Researcher: The target is ribosome-associated translation inhibitor RaiA from a Bacteroidota bacterium: MVKLNVKNLKEIDEAPAREKLTEWAEKEQQFLERLFKNYGKELTFEIIINKSSATYTVSASLNMRSKTLLMAEEDRDVLTAAHKLFDLFRQEAKKQKELERKDYLYKRKR

The starting antibody Fv, numbered sequentially along each chain, is: VH: QVQLQQPGAELVKPGASVKLSCKASGYTFTDYSIHWVKQRPGRGLEWIGRINPDNGNTAYNEKFKSKATLTVDKPSSTAYMALSSLTSADSAVYYCARIKRYYYPGFDYWGQGTTLTVSS VL: QAVVTQESALTTSPGETVTLTCRSSTGAIELGNFANWVQEKPDHLFTGLIGGVDNRFPGVPARFSGSLIGDKAALTITGGQTEDEAIYFCALYYNTLHVFGGGTKLTVL

In silico complex, binder last:
């Protein structure tokens, strides 16, 4: 089970952008649910919005057993930052899940 | 293999300007933001600002906004910090450091620092 | 402006476990503060240890680990060695800004 948590969504001024980011976050959560099926630990997928001046920072995290995945992107357009972030986060989540699986299998081989 | 090369020392007069350099090697320059940090004895480390080499975007500590200007030269993989209207308070060691922009943010490699002395 | 607070000094012995802490004046440290740890050795030799709260940078010994404990970020050295005698800084991210703690001088006797 992967729980989605989006923090500081109100930092995004425009309601359509907030709605679109929420929709994308839910799609990413569904992807992570499939990727971590039968993982045996409840995971939290957390997205944090930060704004300073005219720049948004979007960060995402996932608390895996072996490490906490933590990535960030920035852009003047929050949706541009989020889109690039989620593309990279998917790739990193796949990579780190496979590395964690291989490390577990190696230890069981003795 | 990763290096951030800085000149060891700079000596300048009050009121002048200086441009400090940070030459990167051993990695893809545009994959990391370059950060500048001021160190004075007994005053710890002060973050000045950063620049993203891929698009030139900057962010500054408010304290340094009128003092420092950050630029990059992509062909030479070199970052610069210009300091203006120098006073004795600007005498310090200045480091460049990098942060991986997308993954596990943190300062992984640092230059050796440039000692700036502002003296008549 | 946020203030980041660390122990000024700690003493440990070879083989012992020591935990350095990092506290934010704004409240509990969260993942979005990108807690990270840097080591300073003599001659201004700075080396990054931990990024993203708990991710060791390549080449950093496994005895170094990062975590969030309660409201703080922590750097734990499990089985400390004499070469670990250094000053350790944490840094936190706040809305595009980075703030360093005052540093912890670790003595290994």

Modeller: All structures and shifts in binding here are computed predictions rather than measurements.

Researcher: Light Gly52, in CDR-L2, only grazes the target's Leu70. Might light p.Gly52Asn be expected to bind more poorly?

Modeller: Yes, much poorer binding is expected, and no reliable pose emerges. Glycine has no side chain, so asparagine may crowd this spot or strain the loop.

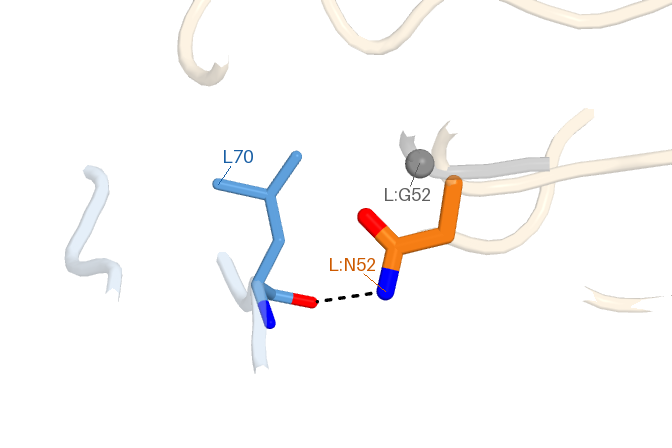
Light p.Gly52Asn near target Leu70, with the old residue gray, the new one orange and the target blue. Only one of the repeated predictions is pictured each time, with dashes for its possible hydrogen bonds; the discussion ignores those that don't recur across predictions.

Researcher: Heavy Arg50, in CDR-H2, forms a salt bridge with target Glu74. Light Tyr93, in CDR-L3, rests on and hydrogen-bonds to target Thr57. After heavy p.Arg50Lys with light p.Tyr93Trp, does predicted binding go down?

Modeller: No, it goes up, and this design becomes the parent sequence. Lysine keeps the salt bridge. Tryptophan gives up the hydrogen bond but lies against both Asn50 and Thr57 of the target, while light Asn95 loses its backbone hydrogen bond to target Ser52. The broader ring may cover the strands better, but neither change can be credited alone.

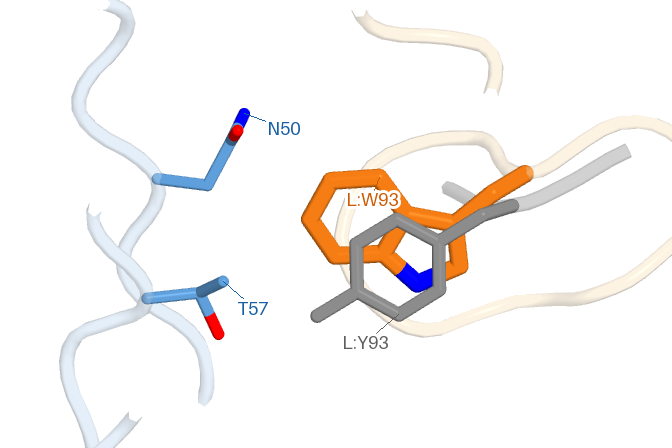
Light p.Tyr93Trp with target Asn50 and Thr57.

Researcher: Light Leu31, in CDR-L1, sits against target Ser61 and Thr68. Is light p.Leu31Phe likely to make the binder stickier?

Modeller: No, it is predicted to be far less sticky, with no dependable pose. A rigid ring may not fit where the branched leucine does.

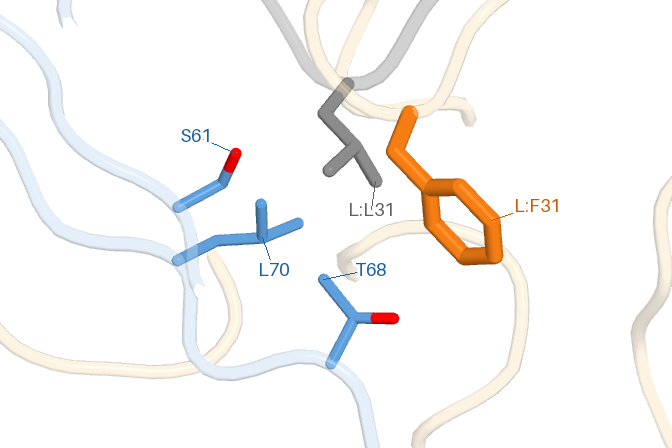
Light p.Leu31Phe with target Ser61, Thr68 and Leu70.

Researcher: Heavy Tyr104, in CDR-H3, touches target Lys67, Leu69, Leu70 and Glu92. It hydrogen-bonds to Glu92 and pairs backbones with Leu70. Where does heavy p.Tyr104Ala stand relative to the parent sequence?

Modeller: Behind it in predicted binding. Alanine keeps only the backbone bond. Light Asn55 gains a bond to the backbone of target Thr68, but other contacts go, including heavy Tyr102's backbone bond with target Ala72. The tyrosine probably both fills space and steadies its loop.

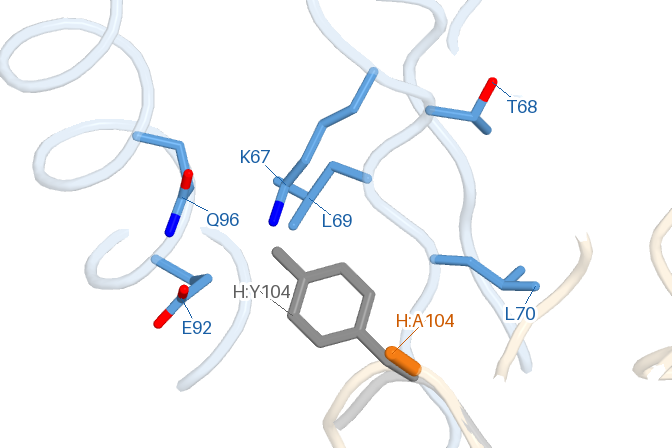
Heavy p.Tyr104Ala with target Lys67, Leu69, Leu70 and Glu92.

Researcher: Back to light Leu31, against target Ser61 and Thr68. Compare light p.Leu31Tyr with the parent sequence: which binds more tightly?

Modeller: The parent sequence, by a wide predicted margin. This design has no trustworthy pose either. A hydroxyl that could suit those polar neighbours does not rescue the ring, which again suggests a problem of shape.

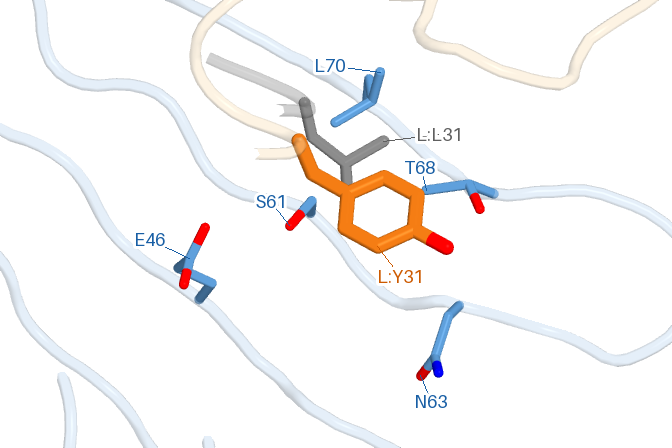
Light p.Leu31Tyr with target Ser61, Thr68 and Leu70.

Researcher: Light Asn55, in CDR-L2, hydrogen-bonds to Lys67 in a target loop. Should we expect poorer binding from light p.Asn55Thr?

Modeller: Yes, far poorer, and the prediction settles on no clear pose. Threonine is also polar, but it is shorter and branches near the backbone, so it may fail to reach the lysine.

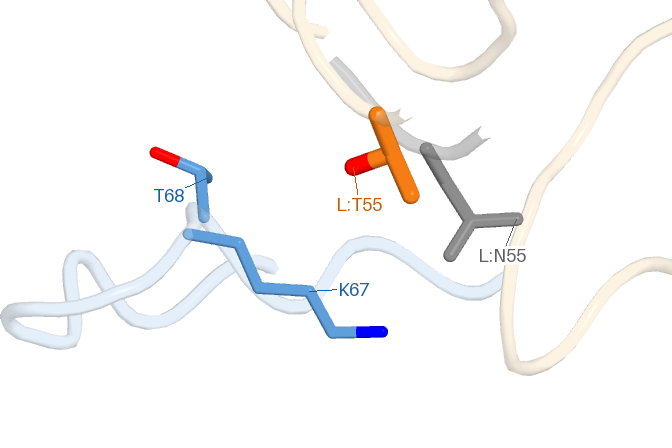
Light p.Asn55Thr with target Lys67 and Thr68.

Researcher: Heavy Tyr102, in CDR-H3, pairs backbones with target Ala72 and leans on Glu73 and Leu88. Does binding drop after heavy p.Tyr102Asn?

Modeller: No, it is predicted to rise, and the change joins the parent sequence. Asparagine keeps the backbone pairing and the Leu88 contact, and adds a hydrogen bond to Glu73. Heavy Pro105 eases off target Leu70, and light Thr96 off target Ser52. An amide that donates to the carboxylate plausibly serves better than a ring resting beside it.

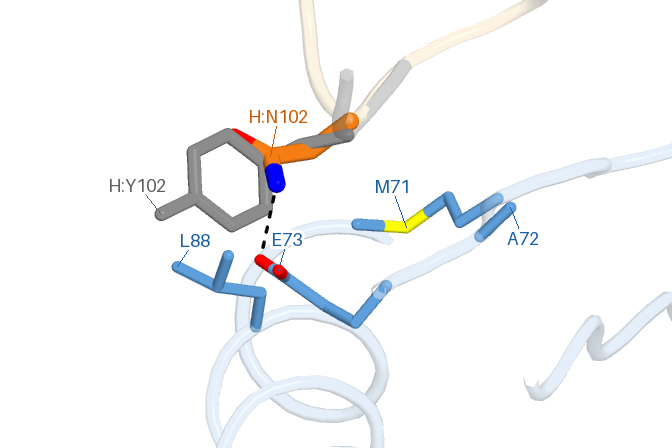
Heavy p.Tyr102Asn with target Ala72, Glu73 and Leu88.

Researcher: Heavy Lys50 holds the salt bridge with target Glu74. Is heavy p.Lys50Met likely to be stickier?

Modeller: No, likely far less sticky, with no convincing pose. Methionine is similar in length but uncharged. Since arginine and lysine both form the bridge, positive charge seems to be what matters.

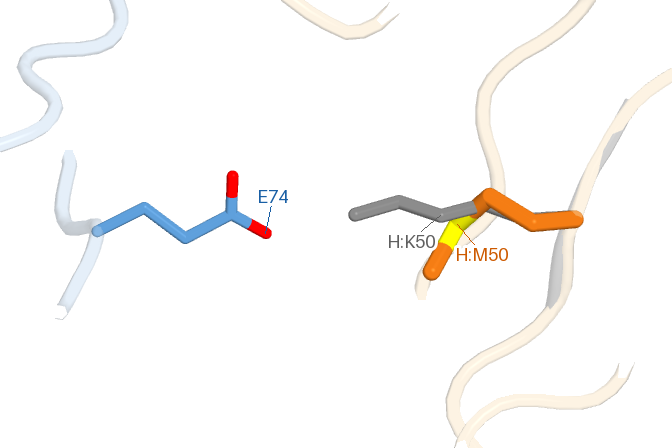
Heavy p.Lys50Met laid onto the parent sequence's pose, with target Glu74.

Researcher: Heavy Tyr103, in CDR-H3, lies against Met71 on a target strand and Glu92 on a helix. Where does heavy p.Tyr103Val stand?

Modeller: Behind the parent sequence in modelled binding. Valine only brushes target Leu70 and Met71, and is probably too short to span strand and helix.

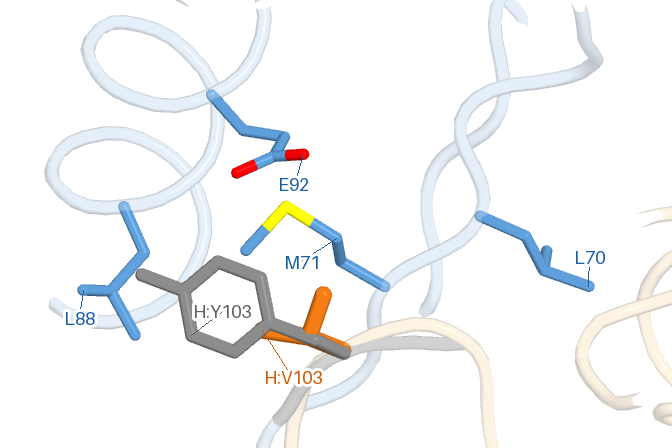
Heavy p.Tyr103Val with target Leu70, Met71 and Glu92.

Researcher: Now combine heavy p.Tyr103Val with heavy p.Tyr104Met. In the parent sequence, these tyrosines together touch target Lys67, Leu69, Met71 and Glu92, with Tyr104 hydrogen-bonded to Glu92 and the Leu70 backbone. Which binds more tightly, this design or the parent sequence?

Modeller: The parent sequence is predicted to, by far, and the design lacks a reliable pose. The fall exceeds that for valine alone, suggesting that methionine cannot replace Tyr104's ring and hydroxyl, at least with the neighbouring ring gone.

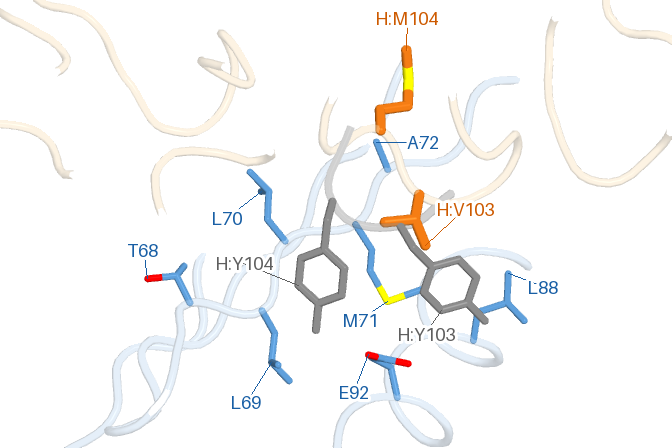
Heavy p.Tyr103Val and p.Tyr104Met laid onto the parent sequence's pose, with target Leu69, Leu70, Met71 and Glu92.

Researcher: Heavy Pro105, in CDR-H3, now just skims target Leu70. Might heavy p.Pro105Val bind more poorly?

Modeller: Yes, much poorer binding is expected. Valine makes no lasting contact, and its neighbours shift. Heavy Tyr104 loses target Lys67, Leu69 and the Leu70 backbone bond, and meets Ala72 instead. New hydrogen bonds, from heavy Tyr103 to target Glu92 and from light Asn55 to the backbone of target Thr68, do not compensate. Proline's rigidity probably holds the loop in register.

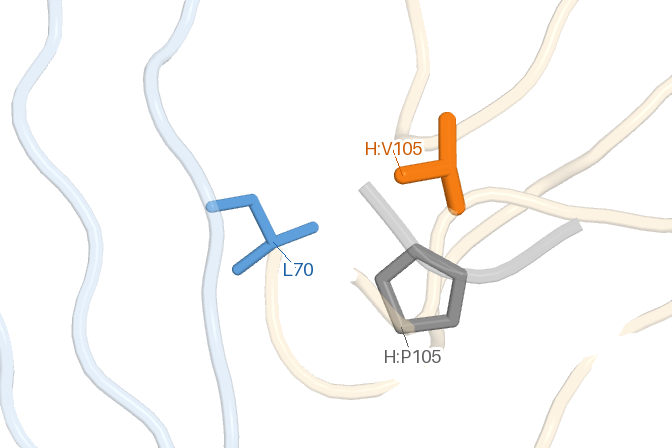
Heavy p.Pro105Val with target Leu70.

Researcher: With heavy Pro105 still skimming target Leu70, light Asn95 in CDR-L3 hydrogen-bonds to target Asn50. Does binding go down after heavy p.Pro105Arg with light p.Asn95Glu?

Modeller: Yes, sharply in the prediction, and no credible pose remains. Losing proline could be enough, given the valine result, so the glutamate's own effect is unknown.

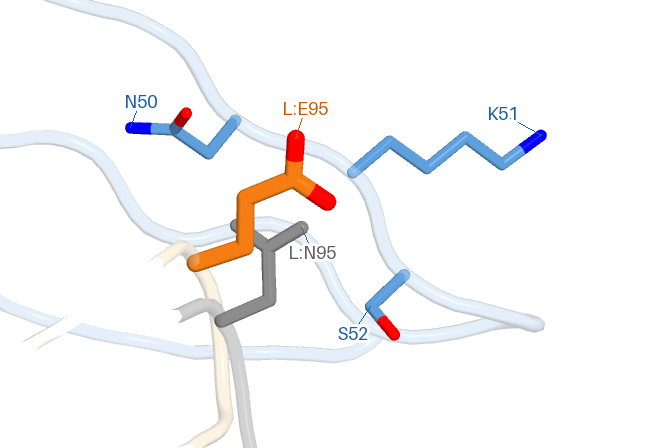
Light p.Asn95Glu with target Asn50, Lys51 and Ser52.

Researcher: Light Leu31 now rests on target Thr68, while light Thr96 in CDR-L3 hardly reaches target Ser52. Is light p.Leu31Ala with light p.Thr96Tyr likely to be stickier?

Modeller: No, likely much less sticky. Tyrosine does settle against Ser52, and heavy Asn52 picks up target Glu74, but alanine only grazes target Ser61 and Leu70. Light Glu30 comes close to the like-charged target Glu46, and light Asn95 loses its bond to target Asn50. Heavy Tyr104 and light Asp54 lose some packing too. Alanine may be too small where rings seem too bulky, though the two changes cannot be separated.

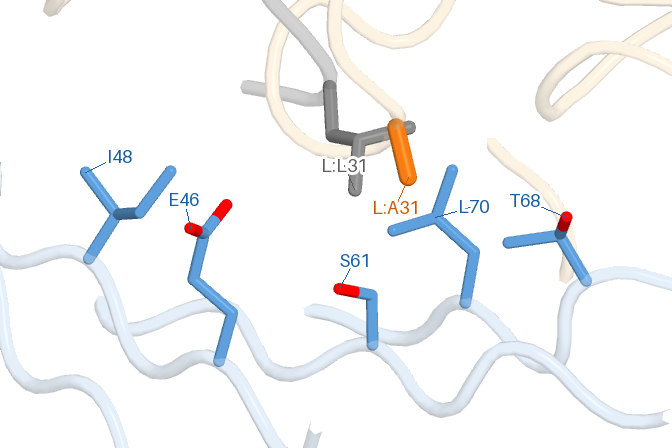
Light p.Leu31Ala with target Glu46, Ser61, Thr68 and Leu70.

Researcher: Return to light Gly52, at the edge of target Leu70. Where does light p.Gly52Trp stand relative to the parent sequence?

Modeller: Far behind in predicted binding, with no dependable pose. Both a polar amide and a large ring fare badly, so the position probably needs glycine's small size or backbone freedom.

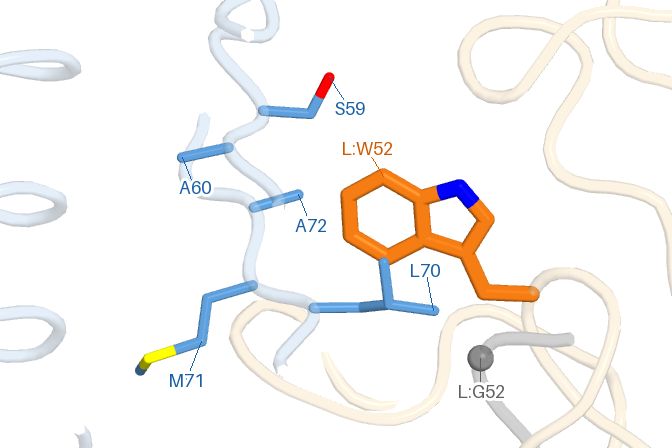
Light p.Gly52Trp with target Ser59, Leu70 and Ala72.

Researcher: Heavy Asn52, in CDR-H2, hydrogen-bonds to target Glu74 in the starting design but has no stable contact in the parent sequence. Which binds more tightly, heavy p.Asn52Arg or the parent sequence?

Modeller: The arginine design, by a large predicted margin, so the change is kept. Arginine lies along Glu74 and forms a salt bridge with it, alongside heavy Lys50. Heavy Asn102 gains a further bond to the backbone of target Ala72, and light Thr96 bonds to target Ser52. Greater reach and positive charge probably secure a glutamate that asparagine holds only loosely.

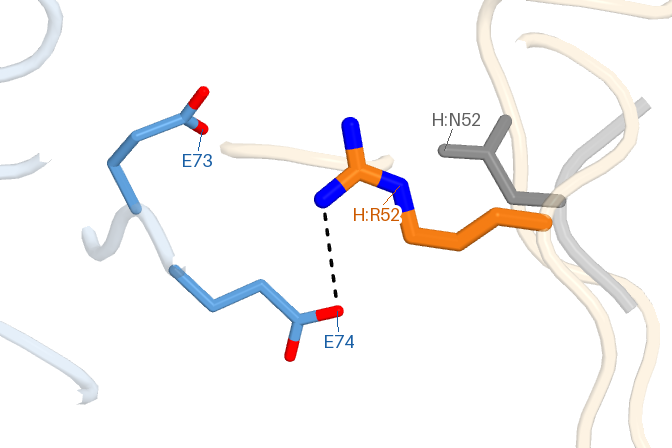
Heavy p.Asn52Arg with target Glu73 and Glu74.

Researcher: Which design is best overall?

Modeller: That last one, carrying heavy p.Arg50Lys, p.Asn52Arg and p.Tyr102Asn with light p.Tyr93Trp. Its interface is confidently modelled, and it is predicted to bind far better than the start: VH: QVQLQQPGAELVKPGASVKLSCKASGYTFTDYSIHWVKQRPGRGLEWIGKIRPDNGNTAYNEKFKSKATLTVDKPSSTAYMALSSLTSADSAVYYCARIKRNYYPGFDYWGQGTTLTVSS VL: QAVVTQESALTTSPGETVTLTCRSSTGAIELGNFANWVQEKPDHLFTGLIGGVDNRFPGVPARFSGSLIGDKAALTITGGQTEDEAIYFCALWYNTLHVFGGGTKLTVL

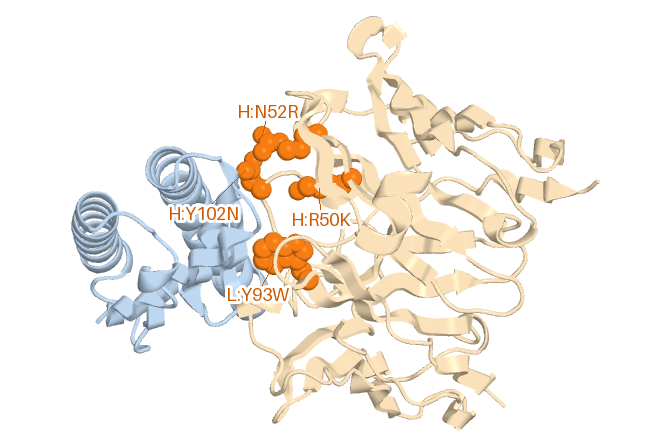
The final complex, with the target pale blue, the binder pale orange and the changed side chains as orange spheres.

Researcher: What does this target want from a binder?

Modeller: The predictions favor positive charge facing its acidic strand residues: heavy Lys50 and Arg52 at Glu74, and heavy Arg101 at Glu73, joined by the hydrogen-bonding amide of heavy Asn102. They favor CDR-H3 pairing backbones with target Leu70 and Ala72, with tyrosines at heavy 103 and 104 reaching target Glu92, and proline at heavy 105.

On the light chain, they favor Gly52, a mid-sized Leu31 on target Thr68, and Asn55 bonding to target Lys67. Light Trp93 covers target Asn50 and Thr57, though its benefit is not isolated. Light Glu30 at target Lys7, light Phe34 on target Leu70 and light Asp54 at target Thr68 persist, but are untested.

The predictions argue against removing the charge at heavy 50, trimming those tyrosines, putting rings at light 31, or replacing light Asn55 with threonine. They also warn against replacing light Gly52 or heavy Pro105, although both touch the target very little.